Scientist: The target is a bacterial BrnT family toxin: MDMDFEWDDAKAASNLRKHGVTFEDAAHVFLDGGRVDMVDDRENYGEVRWLTLGWAGPVLLVVAYTLRGADADIIRIISARKANASERAYYRENEA

The starting binder is a nanobody: QVQLVESGGGLVQAGGSLRLSCAASGFTSSIFMEGWYRQAPGKQRELVAAISNNGRKFYADFVEGRFTISRGNAKNTVYLQMNSLSVEDTAVYYCATAVRVGSGRIRLYWGQGTQVTVSS

Computed backbone of the complex, before any changes:
Amino acid sequence: MDMDFEWDDAKAASNLRKHGVTFEDAAHVFLDGGRVDMVDDRENYGEVRWLTLGWAGPVLLVVAYTLRGADADIIRIISARKANASERAYYRENEA
Amino acid sequence: QVQLVESGGGLVQAGGSLRLSCAASGFTSSIFMEGWYRQAPGKQRELVAAISNNGRKFYADFVEGRFTISRGNAKNTVYLQMNSLSVEDTAVYYCATAVRVGSGRIRLYWGQGTQVTVSS
């Protein structure tokens, strides 16, 4: 099953400078079958936003995203960063 | 169009070895990361091993040194050498890769899978 991703290039460049994470690498989180998805309802964004915690190769990431396209089949990446210690522990607890 | 084809699966006795291959067909300009994933019946798909464009390798903890990911001489082939196989390794193995398809756009491709069955 193929997955389509998009992002704003200026946001991707800013995210790389700030967090050291490319959105290309962040997309691999979505192949992690053990990832933990949650609705991001901290603010009214005007659209549904999600957070996911999952592995992209050797790095555990927190990725903010939304769904786009007529069938909600395009993943728009908003931000990505490395998980902190408590988030890593949370991932292990939800895996086991 | 880009297609991924896995091969090398089959039936093998515990303690045995298999070498999986993943060949990409079609014309692609950028491949970022290639990986092997597996899914056993009733379980979620899980990462087995990955290799980045710069050759960095990652293995899931359960691999415990038994598997090796590598690229072939041609850039469009990736291998998974699996040694010391056990019944717990029985699964369908998939390869996946990311390809740039436009400015700020990528597509992840996922193969059809190859069955690995380890008998005791």

Numbering each chain sequentially, without an antibody scheme, where do they meet?

Colleague: All structures and binding outcomes here are computed, not measured. The binder's CDR3 loop pairs with the target's N-terminal strand, making backbone hydrogen bonds to Met3, Phe5 and Trp7. Nearby lie the target's acidic Asp2, Asp4 and Asp9, and a helical face bearing Glu24, His28 and Leu31, which CDR1 also reaches. The framework and CDR2 cover target Gly33, Gly57 and Pro58.

Scientist: The starting binder is our baseline. What happens with p.Phe32Asn and p.Arg107Phe?

Colleague: Binder Phe32 rests against target Glu24, while Arg107 touches target Asp2 and forms a salt bridge with Asp4. Predicted binding is much weaker. No reliable pose emerges, so the lost charge pairing is only a possible cause.

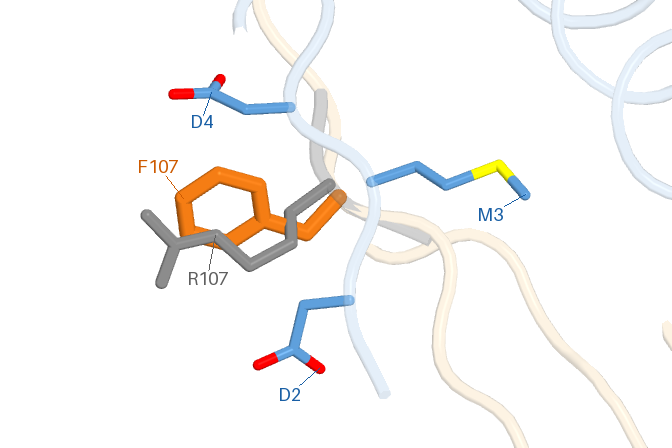
The p.Arg107Phe substitution near target Asp2 and Asp4, with the old side chain gray, the new one orange and target residues blue. Dashes in these pictures mark polar contacts in a single prediction; a bond that most other predictions lack is treated as absent in the text.

Scientist: And p.Phe32Leu with p.Gly104Glu?

Colleague: Besides Phe32 at target Glu24, this changes Gly104, whose backbone hydrogen-bonds to target Trp7 and Asp9. The pair is predicted to weaken binding greatly. The binder's placement is uncertain, but glutamate could restrict the loop's backbone and repel the nearby aspartate.

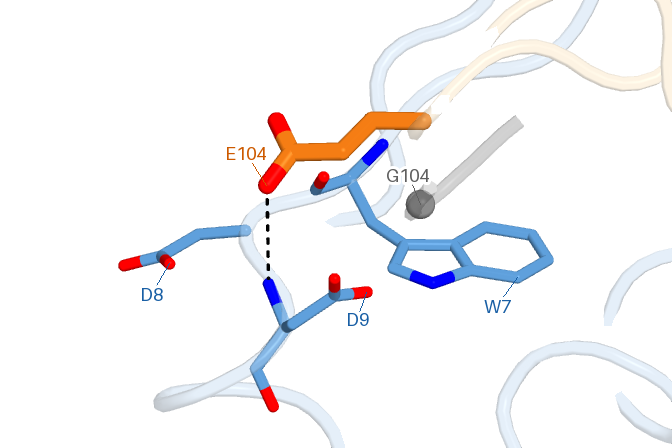
The p.Gly104Glu substitution beside target Trp7, Asp8 and Asp9.

Scientist: What about p.Ala98Leu, p.Val101Glu and p.Ile106Val?

Colleague: Ala98 grazes target His28, and Val101 has no consistent partner. Ile106 pairs with the backbone of target Phe5 and nestles against Phe5, Trp7 and Glu24. Predicted binding is far weaker, with no dependable structure. Added negative charge near an acidic surface, or less packing from valine, might be responsible.

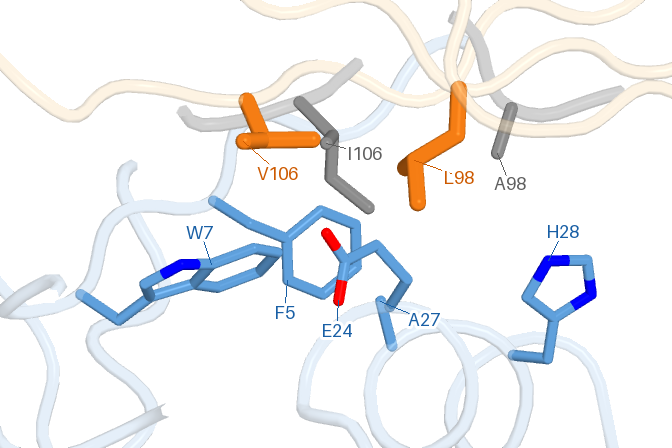
Substitutions p.Ile106Val and p.Ala98Leu with target Phe5, Trp7, Glu24 and His28.

Scientist: How do p.Phe32Asp, p.Phe58Val and p.Leu108Pro fare?

Colleague: Phe32 meets target Glu24, and Phe58 in CDR2 covers target Gly57 and Pro58. Leu108 bonds to the backbone of target Met3 and touches Met3, Phe5, His28 and Leu31. This round is predicted to weaken binding sharply, and its geometry is unresolved. Proline lacks the amide hydrogen used in strand pairing, and aspartate could repel Glu24, though neither effect is isolated.

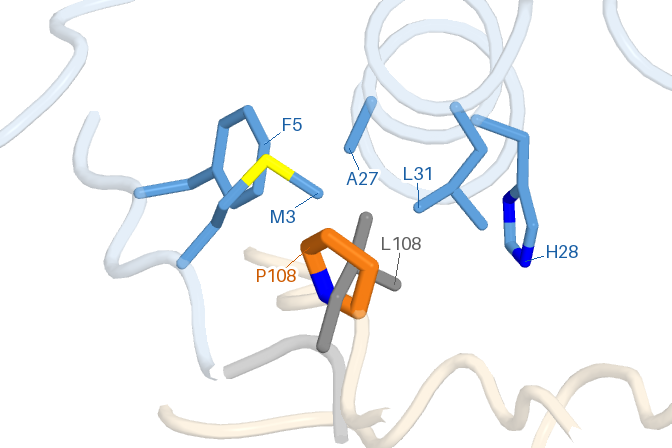
The p.Leu108Pro substitution, overlaid on the baseline's pose, near target Met3, Phe5 and Leu31.

Scientist: What comes of p.Met33Ser and p.Leu108Ile?

Colleague: Met33 in CDR1 leans on target His28, as does Leu108 alongside its strand contacts. Predicted binding is much stronger, and this becomes the baseline. Ser33 hydrogen-bonds to target His28, while Ile108 keeps the backbone pairing and trades His28 for Ala27. Binder Arg105 gains a salt bridge to target Asp4, and Trp110 a backbone bond to target Met1. The histidine may prefer a small polar partner, but the substitutions share the credit.

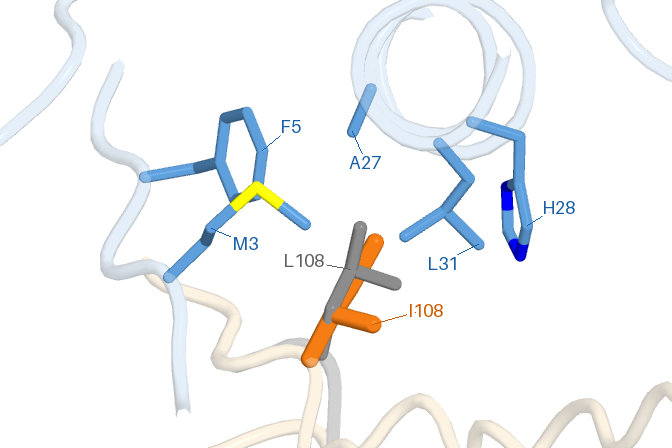
The p.Leu108Ile substitution among target Met3, Phe5, Ala27, His28 and Leu31.

Scientist: From there, what do p.Ala98Asn, p.Arg105His and p.Arg107Leu do?

Colleague: Ala98 brushes target His28, and both arginines form salt bridges with target Asp4. Arg105 also contacts target Phe5 and Glu6, and Arg107 target Asp2. Here predicted binding is far weaker. The complex cannot be placed reliably, but removing both positive partners of Asp4 is a plausible cause.

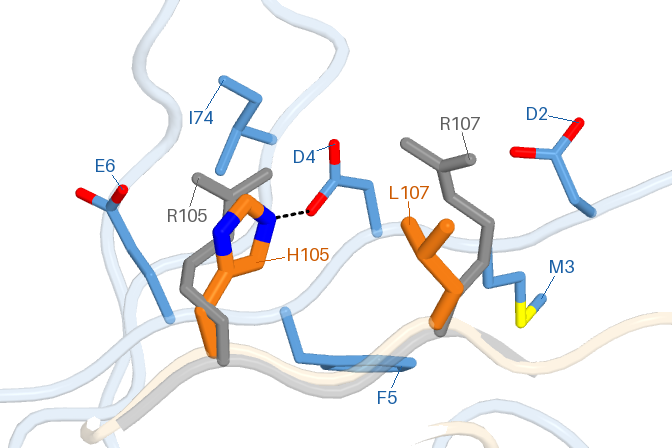
Substitutions p.Arg105His and p.Arg107Leu along target Asp2, Asp4 and Glu6.

Scientist: And p.Ser103Pro with p.Ile106Leu?

Colleague: Ser103 hydrogen-bonds to target Asp9, and Ile106 sits against target Phe5, Trp7 and Glu24. Predicted binding is about the same, so the baseline stays. Pro103 only skims Asp9, and Leu106 keeps its backbone bond to Phe5 but stops packing against it. Other shifts, including binder Phe32 reaching target His28, may offset these losses.

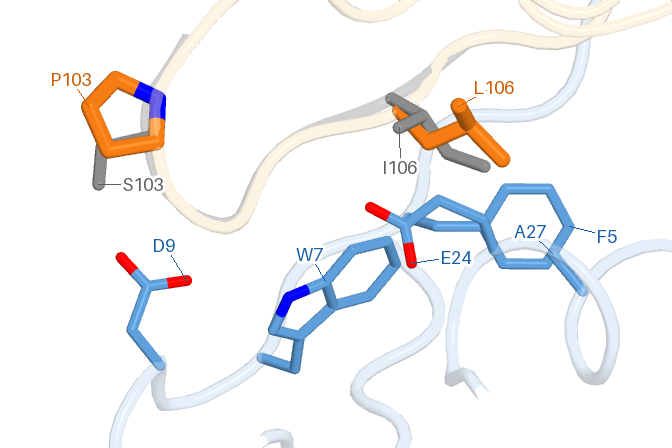
Substitutions p.Ile106Leu and p.Ser103Pro with target Phe5, Trp7, Asp9 and Glu24.

Scientist: What about p.Arg100Ile and p.Arg107Lys?

Colleague: Arg100 makes a salt bridge with target Glu24, and Arg107 another with target Asp4. Replacing them is predicted to weaken binding greatly. Ile100 finds no lasting contact, and Lys107 touches Asp4 without a salt bridge. Losing both bridges probably matters, and keeping a positive charge evidently need not preserve arginine's bonding geometry.

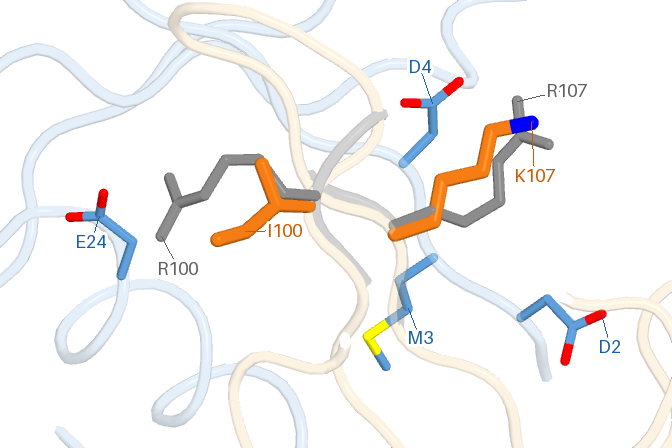
Substitutions p.Arg107Lys and p.Arg100Ile near target Asp4 and Glu24.

Scientist: Suppose the round combines p.Ala98Leu, p.Arg100Val and p.Ile106Leu?

Colleague: Ala98 lightly touches target His28, Arg100 pairs with target Glu24, and Ile106 lies against target Phe5, Trp7 and Glu24. Predicted binding is essentially unchanged, and nothing is carried forward. Val100 loses the salt bridge, Leu106 keeps isoleucine's partners, and binder Leu98 and Phe32 now press on target His28. That packing may compensate, so the bridge does not appear indispensable.

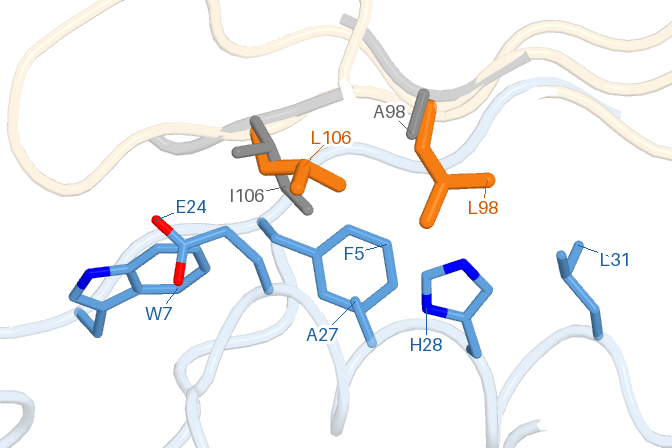
Substitutions p.Ile106Leu and p.Ala98Leu beside target Phe5, Trp7 and His28.

Scientist: How about p.Ala98Tyr, p.Arg100Glu and p.Arg107Tyr?

Colleague: Ala98 sits at the edge of target His28, while the arginines pair with target Glu24 and Asp4. Predicted binding is much weaker, and no trustworthy pose results. Removing two positive charges and adding a negative one likely suits this acidic site poorly.

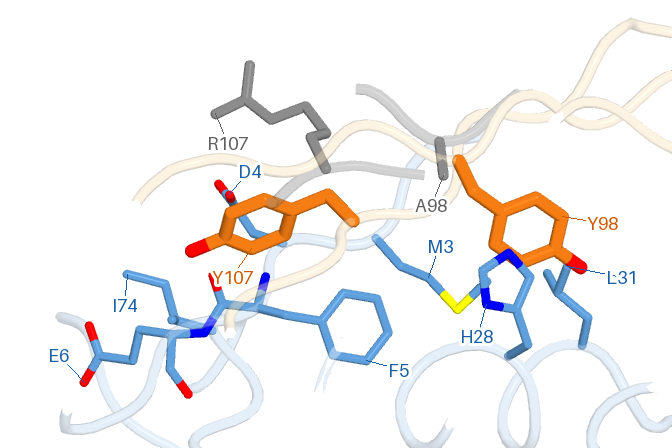
Substitutions p.Arg107Tyr and p.Ala98Tyr, overlaid on the baseline's pose, near target Asp4 and His28.

Scientist: What follows from p.Arg105Phe and p.Ile106Trp?

Colleague: Arg105 bridges to target Asp4, bonds to the Phe5 backbone and touches Glu6. Ile106 fits against target Phe5, Trp7 and Glu24. Together they are predicted to weaken binding severely. With no settled pose, I can only suggest that phenylalanine sacrifices polar contacts and tryptophan crowds the paired strands.

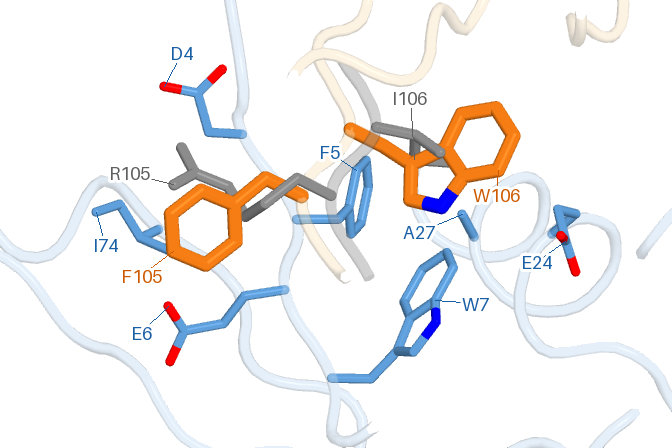
Substitutions p.Ile106Trp and p.Arg105Phe with target Asp4, Phe5, Glu6 and Trp7.

Scientist: And p.Phe32Tyr with p.Ile106Leu?

Colleague: Both old residues touch target Glu24, with Ile106 also meeting target Phe5 and Trp7. Predicted binding is stronger, and both substitutions enter the baseline. Tyr32 hydrogen-bonds to target Thr22 and Asp25 and lies against Glu24, Asp25 and His28. Leu106 retains its backbone bond but loses packing against target Phe5. Since Leu106 also appears in two neutral rounds, tyrosine's hydroxyl is the likelier contributor, though it is not tested alone.

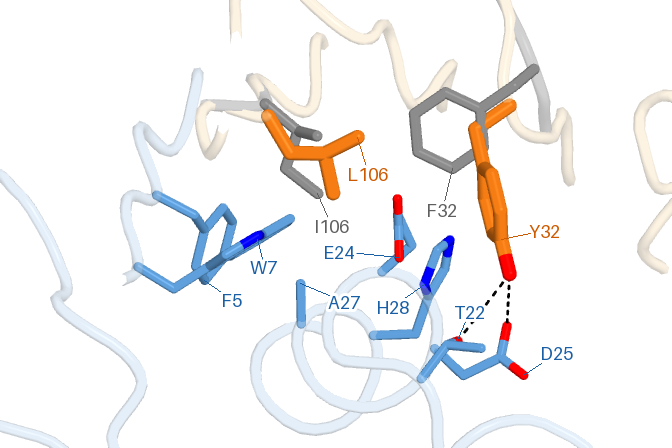
Substitutions p.Ile106Leu and p.Phe32Tyr near target Trp7, Thr22, Glu24 and Asp25.

Scientist: What do p.Ala98Ser, p.Ser103Pro and p.Ile108Ala do?

Colleague: Ala98 grazes target His28, and Ser103 bonds to target Asp9. Ile108 pairs with the backbone of target Met3 and contacts Phe5, Ala27 and Leu31. The combination is predicted to strengthen binding, so all three are kept. Ser98 hydrogen-bonds to His28, Pro103 scarcely reaches Asp9, and Ala108 retains only the backbone bond. Binder Tyr32 also loses its bond to target Thr22. The new histidine partner may help, but with so many losses the contacts do not fully explain the gain.

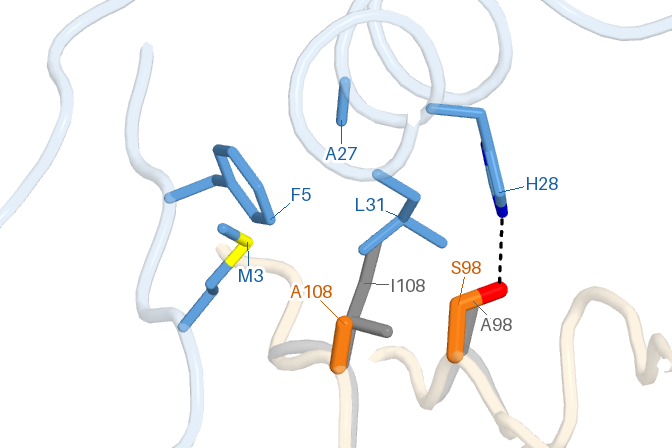
Substitutions p.Ile108Ala and p.Ala98Ser among target Met3, Phe5, His28 and Leu31.

Scientist: What happens with p.Arg100His, p.Pro103Tyr and p.Gly104Trp?

Colleague: Arg100 pairs with target Glu24, Pro103 skims target Asp9, and the Gly104 backbone bonds to target Trp7 and Asp9. Predicted binding is far weaker. No clear arrangement emerges, but two bulky rings could distort this stretch of loop, while histidine is a shorter, mostly neutral replacement for arginine.

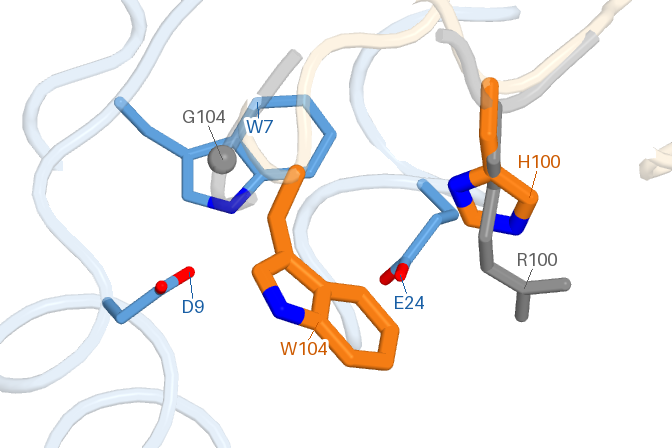
Substitutions p.Gly104Trp and p.Arg100His, overlaid on the baseline's pose, with target Trp7, Asp9 and Glu24.

Scientist: How do p.Tyr32Arg and p.Ala96Tyr fare?

Colleague: Tyr32 bonds to target Asp25 and rests on Glu24 and His28, while Ala96 just reaches target Leu31. This round is predicted to weaken binding greatly. Arg32 holds no steady contact, although Tyr96 packs against target His28 and Leu31 and binder Arg100 gains a bridge to target Asp9. Losing Tyr32 may outweigh those gains, and nearby acids do not guarantee an arginine a partner.

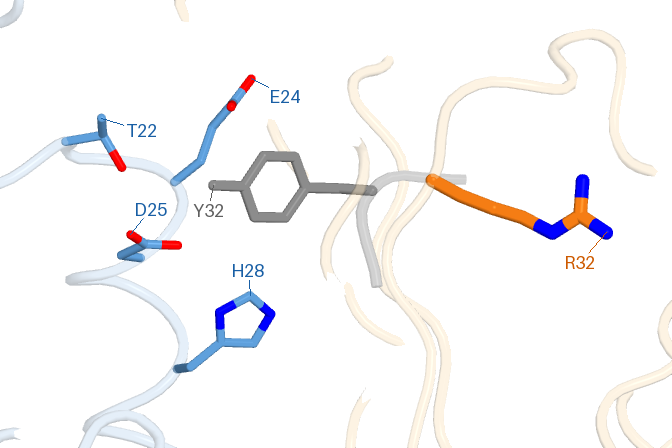
The p.Tyr32Arg substitution beside target Glu24, Asp25 and His28.

Scientist: And p.Arg100Phe with p.Leu106Ile?

Colleague: Arg100 has its salt bridge to target Glu24, and in this baseline Leu106 touches target Phe5, Trp7 and Glu24. Predicted binding is weaker. Phe100 merely rests against Glu24, Ile106 adds target Ala27, and binder Arg107 loses its packing against target Asp4. The new packing probably fails to repay the lost salt bridge.

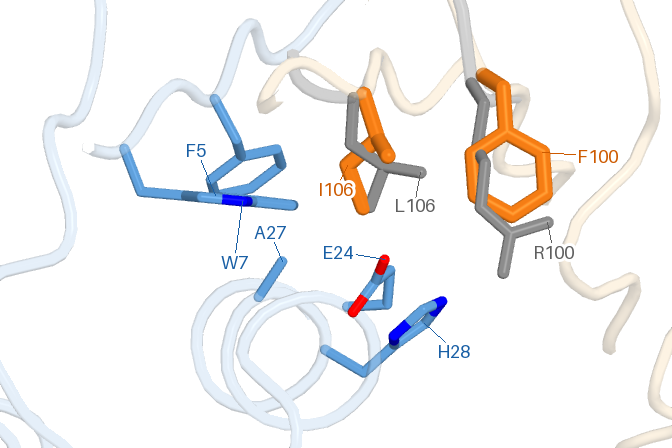
Substitutions p.Leu106Ile and p.Arg100Phe near target Phe5, Trp7, Glu24 and Ala27.

Scientist: Which design is best overall?

Colleague: The one carrying p.Phe32Tyr, p.Met33Ser, p.Ala98Ser, p.Ser103Pro, p.Ile106Leu and p.Leu108Ala. Its predicted binding is much stronger than the starting binder's, and its interface is modelled with confidence.

Its sequence is: QVQLVESGGGLVQAGGSLRLSCAASGFTSSIYSEGWYRQAPGKQRELVAAISNNGRKFYADFVEGRFTISRGNAKNTVYLQMNSLSVEDTAVYYCATSVRVGPGRLRAYWGQGTQVTVSS

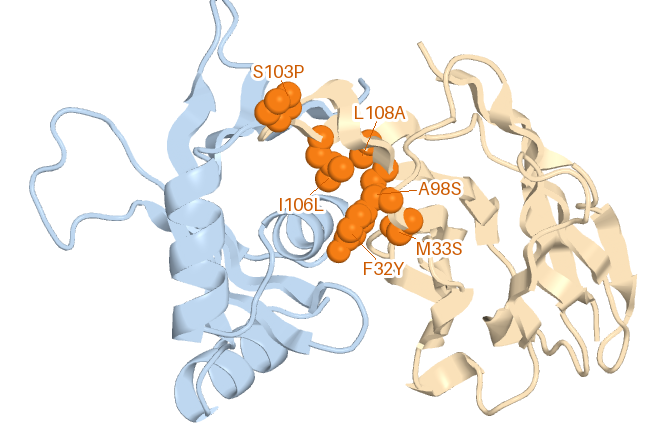
The whole final complex, with the target pale blue, the binder pale orange and side chains that differ from the start as orange spheres.

Scientist: So what does this target want from a binder?

Colleague: The predictions favor a CDR3 that pairs with the target's N-terminal strand through the backbones of binder positions 104, 106 and 108. That suggests glycine at 104, leucine or isoleucine at 106, and an aliphatic residue at 108, where alanine suffices. They favor binder Arg105 and Arg107 facing target Asp4, and Arg100 facing target Glu24, although packing elsewhere may replace that bridge. Along the helical face, they favor binder Tyr32 for target Asp25, and small polar residues at binder positions 33 and 98 near target His28.

They disfavor added acidic residues, removal of the arginines facing the target strand, proline at 108, and large aromatic rings at 104 or 106. Because every round combines substitutions, each single-position preference remains an inference.